Designing a minibinder for a YgjP-like metallopeptidase domain

A binder at this site has to deal with very different kinds of chemistry side by side. The target offers a beta strand with backbone groups available for hydrogen bonding, a loop rich in positive charge, and helices that mix greasy side chains with lysines. Covering greasy surface generally pays, but covering a polar group costs energy unless a new partner replaces the water it loses.

The target is a YgjP-like metallopeptidase domain-containing protein from Paenibacillus, possibly just one domain of it, and the binder is a 70-residue miniprotein.

Target sequence: MHVFQFGSVIIPYELTRSSRRKTVSISVNQEGVKVIAPETAEHQVIEEVLYRKGAWIRTQLLNFEEMKQTSLQRRFVSGEKLPYLGRQYRLKIIKKADVDAPMLSFYQGQFLAEIHNDVAECQHRELIWPLYIDWVKHRGLILAKDE

Starting binder: MKKYRATVFGEEGIKYAEFDSDGRIITEADSIVIELLDEIVDGILETLEKFGKVFVAIDDYDLFIEEIEE

Predicted starting complex, target first:
């Protein structure tokens, strides 16, 4: 078991060497961090890759830790971040008087929810959560159509 | 049969490919995506079978790989 230090955090990782590999790769899953490297890679090179990717590694580990804490803590308020494909994007809520039905879209790296002025904050999850789930499910279908 | 989708984040934008539980690419994909998957996929199949998701960083690319339903 190996460790590397990133800022004030010490991150454990498994190291495997393979003659098939041409470059260092870093994998993150629910159990932690795994590095696969060429047999000839110097340990200093491996550490440089880990340092360069340290923030990314912490982000992915935190994404898995957040899943363990339960998604029910999300309130769907403006400025909150919603996960998509291992990244986090801000939610912006736009209240309008002439909205017939709530809408969710993704634009310029943000989720945009358009809801009626009369919607109370305690109703946000009920209205936005289903739209967010549906958007995530249909993302792949839209991309397949654009082939 | 289980299928997986790779989402590849790079400077050129987002690219996609799908592959099966044997690691065979089953969709059209850019050559860079094929090259990246050819290098990494045999090291992540066990993880995908067990957890259904994995994040991979290689070169200047970040990948998110997840099980998809048929």
């Amino acid at each position: 078991m190996h460790v590397f230090q990133f800022g004030s955090v010490i991150i454990p990782y498994e190291l495997t060497r393979s003659s098939r590999r041409k470059t260092v790769s870093i994998s993150v899953n629910q159990e932690g961090v795994k590095v696969i490297a060429p047999e000839t890679a110097e340990h200093q090179v491996i550490e440089e890759v880990l340092y360069r990717k340290g923030a990314w590694i912490r982000t992915q580990l935190l994404n898995f830790e957040e899943m363990k804490q339960t998604s029910l803590q999300r309130r769907f308020v403006s400025g909150e971040k919603l996960p998509y494909l291992g990244r986090q994007y801000r939610l912006k809520i736009i209240k309008k008087a002439d909205v017939d039905a709530p809408m969710l879209s993704f634009y310029q790296g943000q989720f945009l929810a358009e809801i009626h002025n009369d919607v109370a904050e305690c109703q946000h999850r009920e209205l936005i959560w289903p739209l967010y789930i549906d958007w995530v499910k249909h993302r792949g279908l839209i991309l397949a159509k654009d082939e | 049969m289980k299928k997986y989708r790779a989402t590849v984040f790079g400077e050129e934008g987002i690219k996609y490919a799908e592959f099966d539980s044997d690691g065979r690419i089953i969709t059209e994909a850019d050559s860079i995506v094929i090259e990246l998957l050819d290098e990494i996929v045999d090291g992540i199949l066990e993880t995908l079978e067990k957890f259904g998701k994995v994040f991979v960083a290689i070169d200047d690319y970040d990948l998110f790989i997840e099980e998809i339903e048929e």

Every structure and outcome here comes from computer prediction, with nothing measured at the bench. Each round mutates the template, meaning the best design so far, and only an improvement replaces it. Keep an eye on which chain is meant, since both begin with a Lys53 and a Phe64.

1. True or false: the Phe64Ile variant binds the target less tightly than the starting template does. Result: True, it is predicted to bind less tightly. Binder position 64, on strand 4, makes no lasting contact with the target as either phenylalanine or isoleucine, so the contacts do not explain why the smaller, branched side chain does worse. The template keeps its phenylalanine.

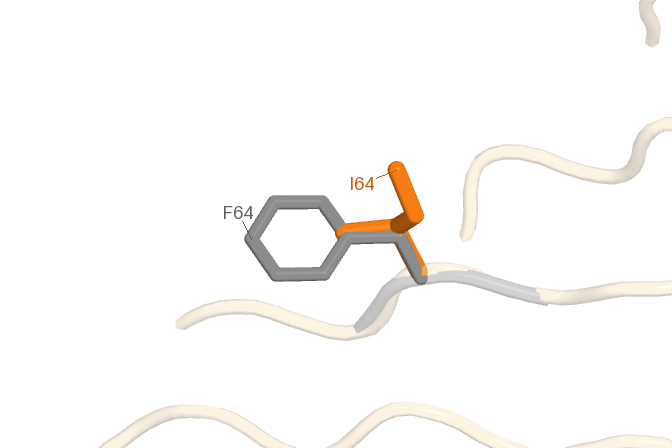
Phe64Ile, with the old binder laid onto the new pose, the old side chain gray and the new one orange; target residues, blue in close-ups, are too distant to be drawn here. The close-ups each come from a single predicted structure, whose polar contacts are dashed; the description keeps to bonds found in a majority of the models.

2. Would Phe9Ile/Phe55Gln strengthen the binder's grip on the target? Result: No, the modelled grip weakens. Binder position 9, on strand 1, has no consistent target partner before or after. On strand 3, Gln55 keeps the phenylalanine's backbone hydrogen bond to target Val28 and still lies against target Trp56, Gln60 and Phe64. A polar amide probably suits that largely aromatic patch less well, although Phe9Ile could share the blame. Neither mutation is kept.

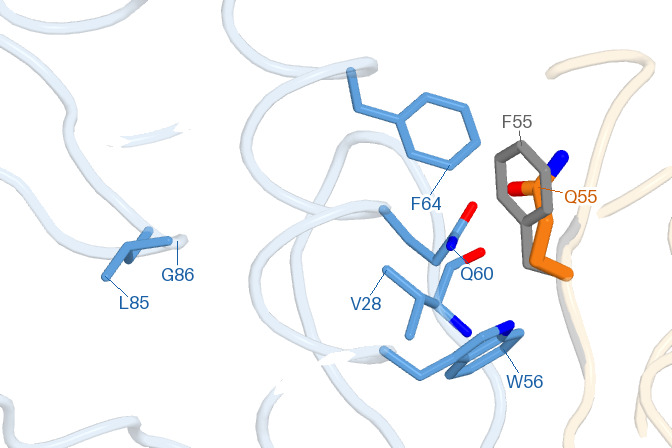
Phe55Gln, with target residues including Val28, Trp56, Gln60 and Phe64.

3. Does Phe51Tyr/Glu66Arg reduce the binder's affinity for the target? Result: No, predicted affinity seems steady. On binder helix 1, Phe51 rests against target Asn29, Gln30 and Glu31; tyrosine gives up the Asn29 contact but hydrogen-bonds to Glu31. On strand 4, Arg66 forms a salt bridge with target Asp134, where the glutamate had no regular partner. These polar interactions may only repay the cost of displacing water. The template stands.

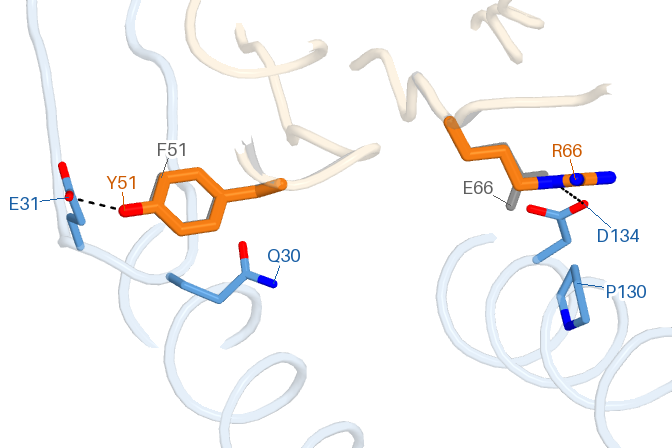
Phe51Tyr/Glu66Arg with target Gln30, Glu31, Pro130 and Asp134, the old binder overlaid on the new pose.

4. Determine whether binding rises after Phe51Leu/Val56Trp. Result: No, computed binding falls sharply. In the template, Phe51 covers target Asn29, Gln30 and Glu31, while Val56 on strand 3 just grazes target Ser25, Ile26, Ser27 and Trp56. The variant cannot be placed reliably, so its contacts are unknown. A bulky tryptophan might crowd the paired strands, but its effect cannot be separated from the leucine's. Both are dropped.

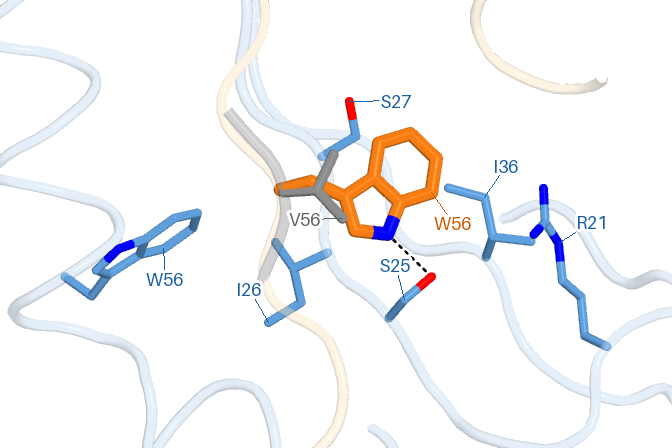
Val56Trp, with target Arg21, Ser25, Ile26, Ser27, Ile36 and Trp56.

5. Does the Glu39Asp/Asp62Arg variant hold on to the target more tightly? Result: Seemingly not; its predicted grip loosens greatly. On binder helix 1, the shorter Asp39 still hydrogen-bonds to the target loop from Arg21 to Thr23, but loses the glutamate's packing there. On strand 4, Asp62 has a salt bridge to target Lys53 and a hydrogen bond to target Trp56. Arginine forfeits both and brings its own positive charge near that lysine. Repulsion plausibly contributes, despite new backbone hydrogen bonds linking binder Arg62 to target Ala144 and binder Asp59 to target Lys53. The template is unchanged.

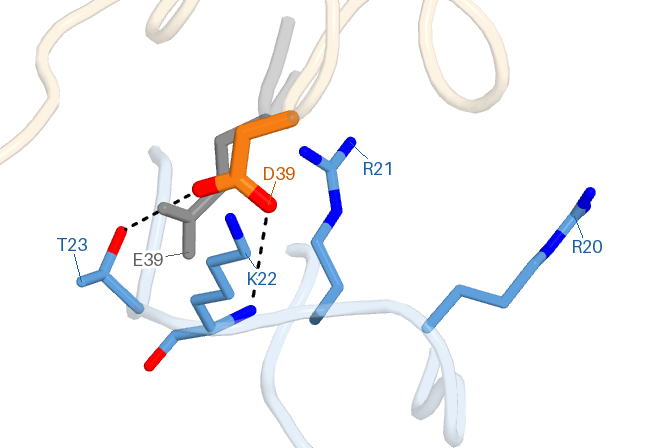
Glu39Asp beside target Arg20, Arg21, Lys22 and Thr23.

6. True or false: the Asp59Ser/Asp62Trp variant binds less tightly than the template does. Result: True, weaker binding is expected. Asp59, in a binder loop, leans on target Thr23, whereas serine only brushes it. Binder Trp62 still meets target Trp56, but without the aspartate's hydrogen bond or its salt bridge to target Lys53. An aromatic ring may be a poor exchange for those bonds, though either mutation could cause the decline. Neither carries forward.

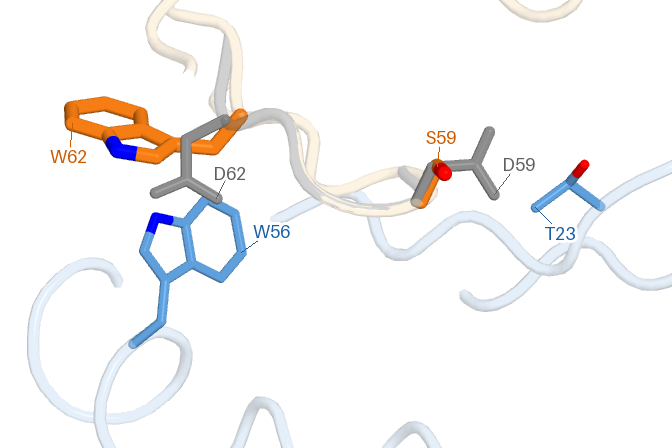
Asp59Ser/Asp62Trp with target Thr23 and Trp56, the old binder superimposed on the new pose.

7. Would Tyr16Lys/Phe55Met tighten the binder's grip? Result: No, modelled binding stays roughly where it was. Binder position 16, on strand 2, has no stable target contact in either form. Met55 preserves the phenylalanine's contacts and also reaches target Leu141. Elsewhere, binder Val54 meets target Ser27, binder Phe64 and Glu66 engage target Lys137, and binder Ala57 parts from target Lys53. Read alongside round 2, this suggests that position 55 needs nonpolar bulk more than a ring. With no gain, the template stays.

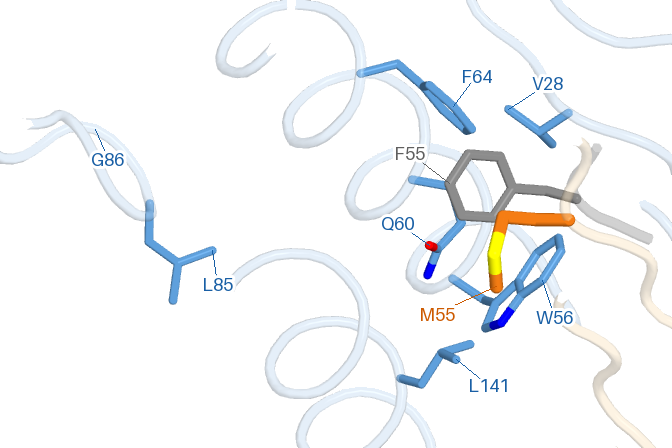
Phe55Met among target residues including Val28, Trp56, Gln60, Phe64 and Leu141.

8. Does Phe51Trp lower the binder's affinity? Result: No, computed affinity seems about the same. The larger ring on binder helix 1 stays against target Gln30 and Glu31 but leaves Asn29, as tyrosine does in round 3. This position appears to accept different aromatic side chains without rewarding extra size, and phenylalanine remains in the template.

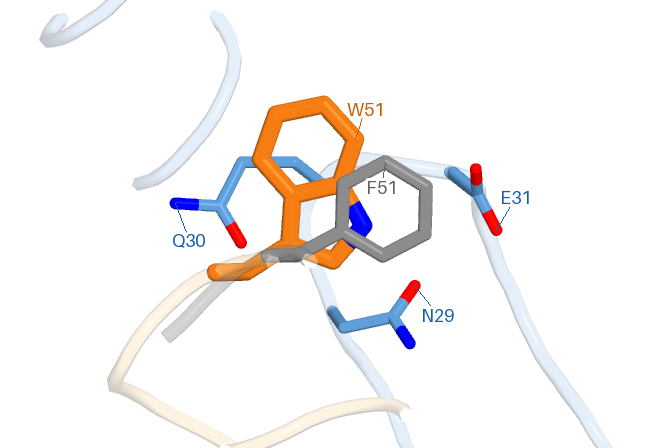
Phe51Trp next to target Asn29, Gln30 and Glu31.

9. Determine whether binding rises after Ala57Glu. Result: No, it is predicted to fall steeply. Ala57, on binder strand 3, pairs its backbone with target Ile26 and tucks against target Lys53 and Trp56. Glutamate retains all this and adds a salt bridge to that lysine, but binder Asp62 loses its own bridge to the same residue. The new acid seems to steal an existing partner, and it may also be too large for the space. Alanine stays.

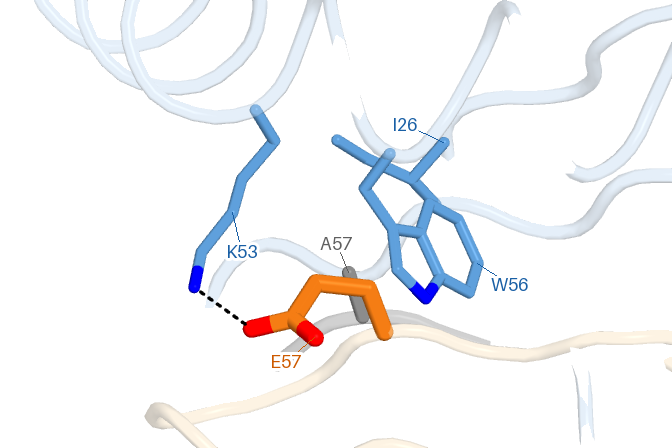
Ala57Glu with target Ile26, Lys53 and Trp56.

10. Does the Lys50Ile variant hold the target more tightly? Result: Seemingly not; its modelled hold is far looser. Lys50, on binder helix 1, forms a salt bridge with target Glu31. Uncharged isoleucine cannot do that, and the binder settles in a different position with Ile50 against target Ile133. The charge pair may help to orient this template, which keeps its lysine.

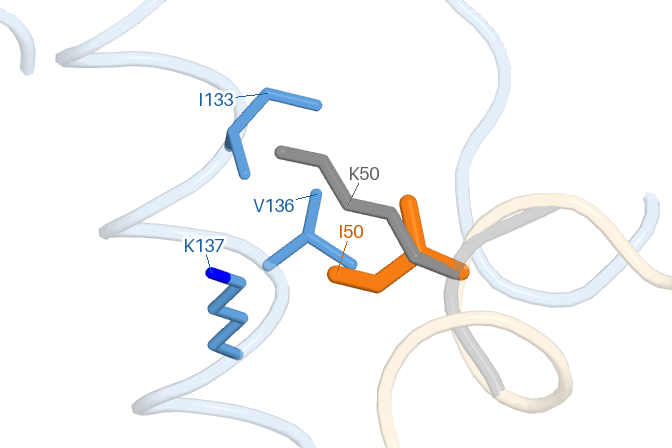
Lys50Ile with target Ile133, Val136 and Lys137, the old binder laid onto the new pose.

11. True or false: the Asp60Gln variant binds less tightly than the template does. Result: False; predicted binding is roughly equal. Position 60 lies in a binder loop, and neither the acid nor the neutral amide keeps up any contact with the target. Its charge apparently matters little, and the mutation is not adopted.

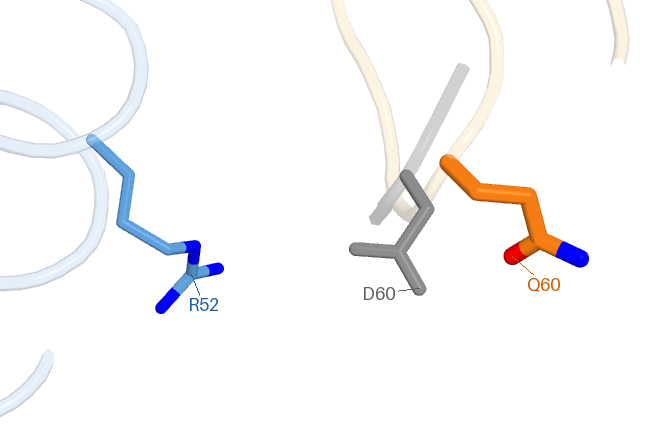
Asp60Gln, shown with target Arg52.

12. Would Ile40Tyr/Asp59Leu strengthen the binder's hold? Result: No, the computed hold weakens greatly. In the template, Ile40 on helix 1 skims target Arg21 and Ser25, and Asp59 sits against target Thr23. No trustworthy arrangement emerges for the variant, leaving no new contacts to compare. Crowding by tyrosine and a greasy leucine beside a polar loop are both possible causes, but only guesses. The pair is discarded.

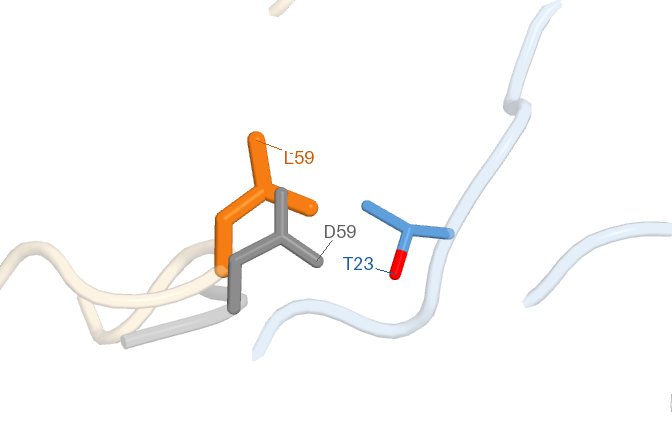
Asp59Leu, shown with target Thr23.

13. Does Tyr16Trp/Asp62Val reduce affinity for the target? Result: Yes, predicted affinity seems to decrease. Binder position 16 again finds no regular partner. Val62 still touches target Trp56, but can neither hydrogen-bond to it nor pair with the charge of target Lys53. Losing the aspartate is the likelier cause, in line with rounds 5 and 6, although this round does not isolate it. The template holds.

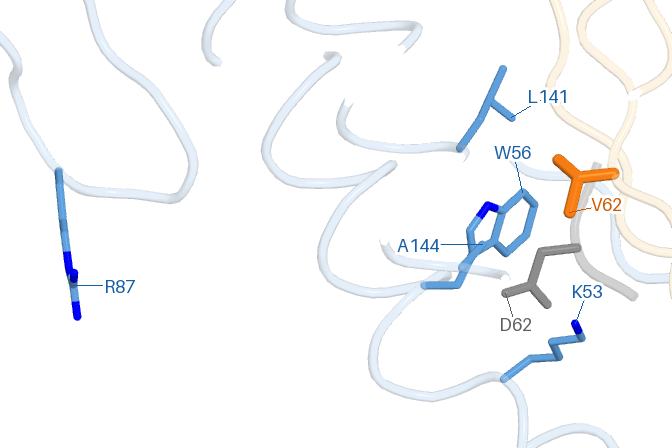
Asp62Val with target Lys53, Trp56, Arg87, Leu141 and Ala144.

14. Determine whether binding rises after Lys53Met. Result: Yes, it is predicted to rise. The binder's Lys53, on strand 3, makes only glancing contact with target Asn29, Gln30 and Met67. With methionine there, the binder shifts, and the new side chain nestles against target Phe64 and Lys137. A flexible, uncharged chain plausibly suits both the aromatic ring and the lysine's hydrocarbon stem, where another positive charge would be unwelcome. This variant becomes the template.

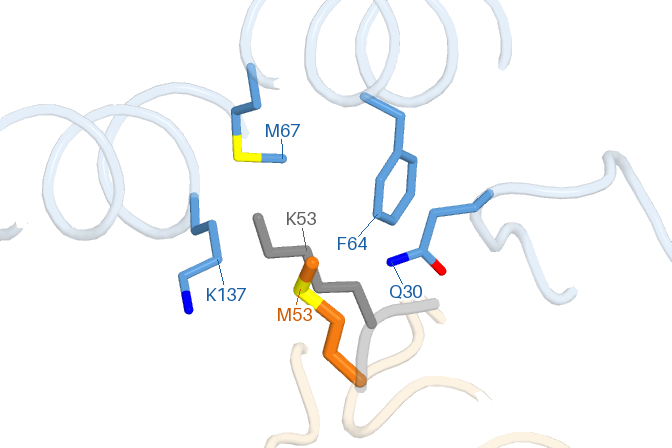
Binder mutation Lys53Met with target Gln30, Phe64, Met67 and Lys137.

15. Does the Phe9Tyr/Thr47Ser variant hold on more tightly? Result: Seemingly yes, its modelled grip is firmer. In the shifted template, Phe9 on strand 1 now reaches target Leu141, and tyrosine extends that contact to target Ile142. On binder helix 1, Ser47 lies against target Asn29 as threonine does, and adds a hydrogen bond to it. Broader packing, the new bond or both could account for the gain. Both mutations join Met53 in the template.

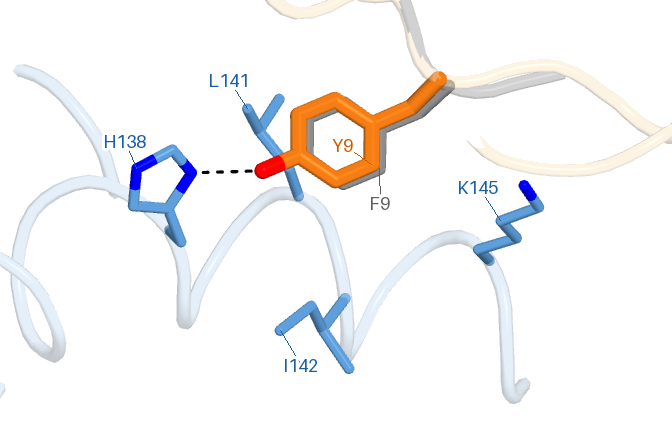
Phe9Tyr with target His138, Leu141, Ile142 and Lys145.

16. True or false: the Val54Ile/Asp62Leu variant binds less tightly than the template does. Result: True, it is expected to bind far less tightly. On binder strand 3, Ile54 presses on target Asn29, which valine only grazes. Leu62, however, loses the aspartate's salt bridge to target Lys53 and its packing against target Trp56 and Leu141. The binder moves, and its Met53, Phe55 and Asp59 lose their respective interactions with target Lys137, Leu141 and Thr23. Asp62 again looks like an anchor, though Ile54 may contribute. Neither mutation is retained.

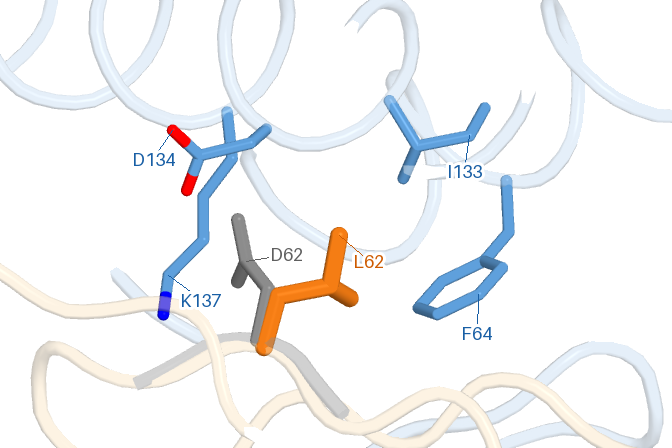
Asp62Leu with target Phe64, Ile133, Asp134 and Lys137, the old binder overlaid on the new pose.

17. Would Ala57Asp strengthen the binder's grip? Result: No, the predicted grip is much weaker. Like glutamate in round 9, aspartate keeps the backbone bond to target Ile26 and takes over the salt bridge to target Lys53 from binder Asp62. Binder Ile58 and Asp59 also lose their interactions with target Thr23, while binder Glu39 gains a hydrogen bond to it. Shortening the acid is no remedy, which suggests that negative charge here is itself disruptive. The template keeps Ala57.

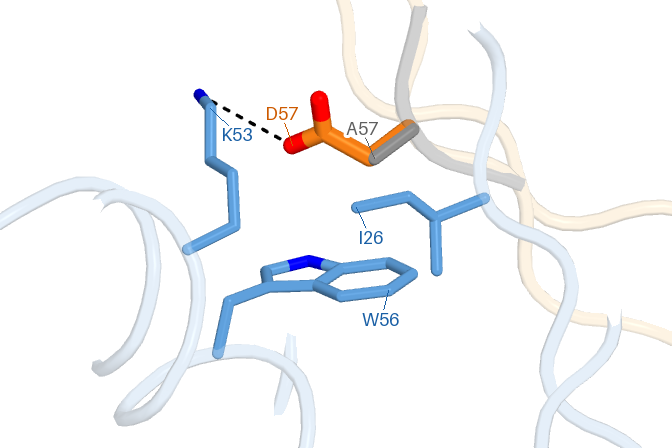
Ala57Asp with target Ile26, Lys53 and Trp56.

The best design overall comes from round 15 and carries Phe9Tyr/Thr47Ser/Lys53Met. It is predicted to bind far better than the starting binder, and its interface is modelled with confidence.

Final binder: MKKYRATVYGEEGIKYAEFDSDGRIITEADSIVIELLDEIVDGILESLEKFGMVFVAIDDYDLFIEEIEE

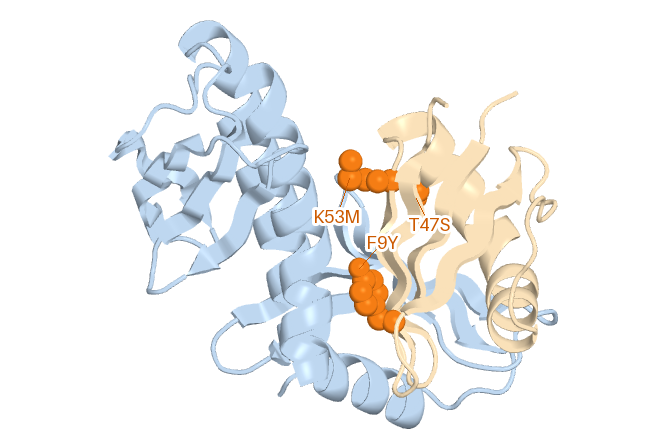
The whole final complex, with the target pale blue, the binder pale orange and the side chains that differ from the start as orange spheres.

So what does this target want? The predictions favor a binder strand that pairs with the target's own, through backbone hydrogen bonds from binder positions 55 and 57 to target Val28 and Ile26. Along that strand they favor methionine at 53, facing target Phe64 and Lys137, and a small, neutral alanine at 57. Position 55 appears to want nonpolar bulk, phenylalanine or perhaps methionine, over target Trp56 and Phe64.

Around this core, the predictions favor well-placed polar partners. Binder Asp62 pairs with target Lys53, and every variant lacking it fares worse, though each also carries another mutation. Binder Glu39, Asp42 and Asp59 meet the target loop from Arg20 to Thr23. Binder Lys50 matters in the starting pose, although its bridge to target Glu31 is not among the final contacts. An aromatic ring at binder position 51 suits target Gln30 and Glu31, and binder Tyr9 and Ser47 are favored as a pair, the former against target Leu141 and Ile142 and the latter bonded to target Asn29.

The predictions argue against an acid at binder position 57, against positive or greasy replacements at 62 and, more tentatively, against glutamine at 55 or extra bulk at 40 and 56. They favor keeping the existing charge pair with target Lys53 intact over adding a salt bridge that competes with it.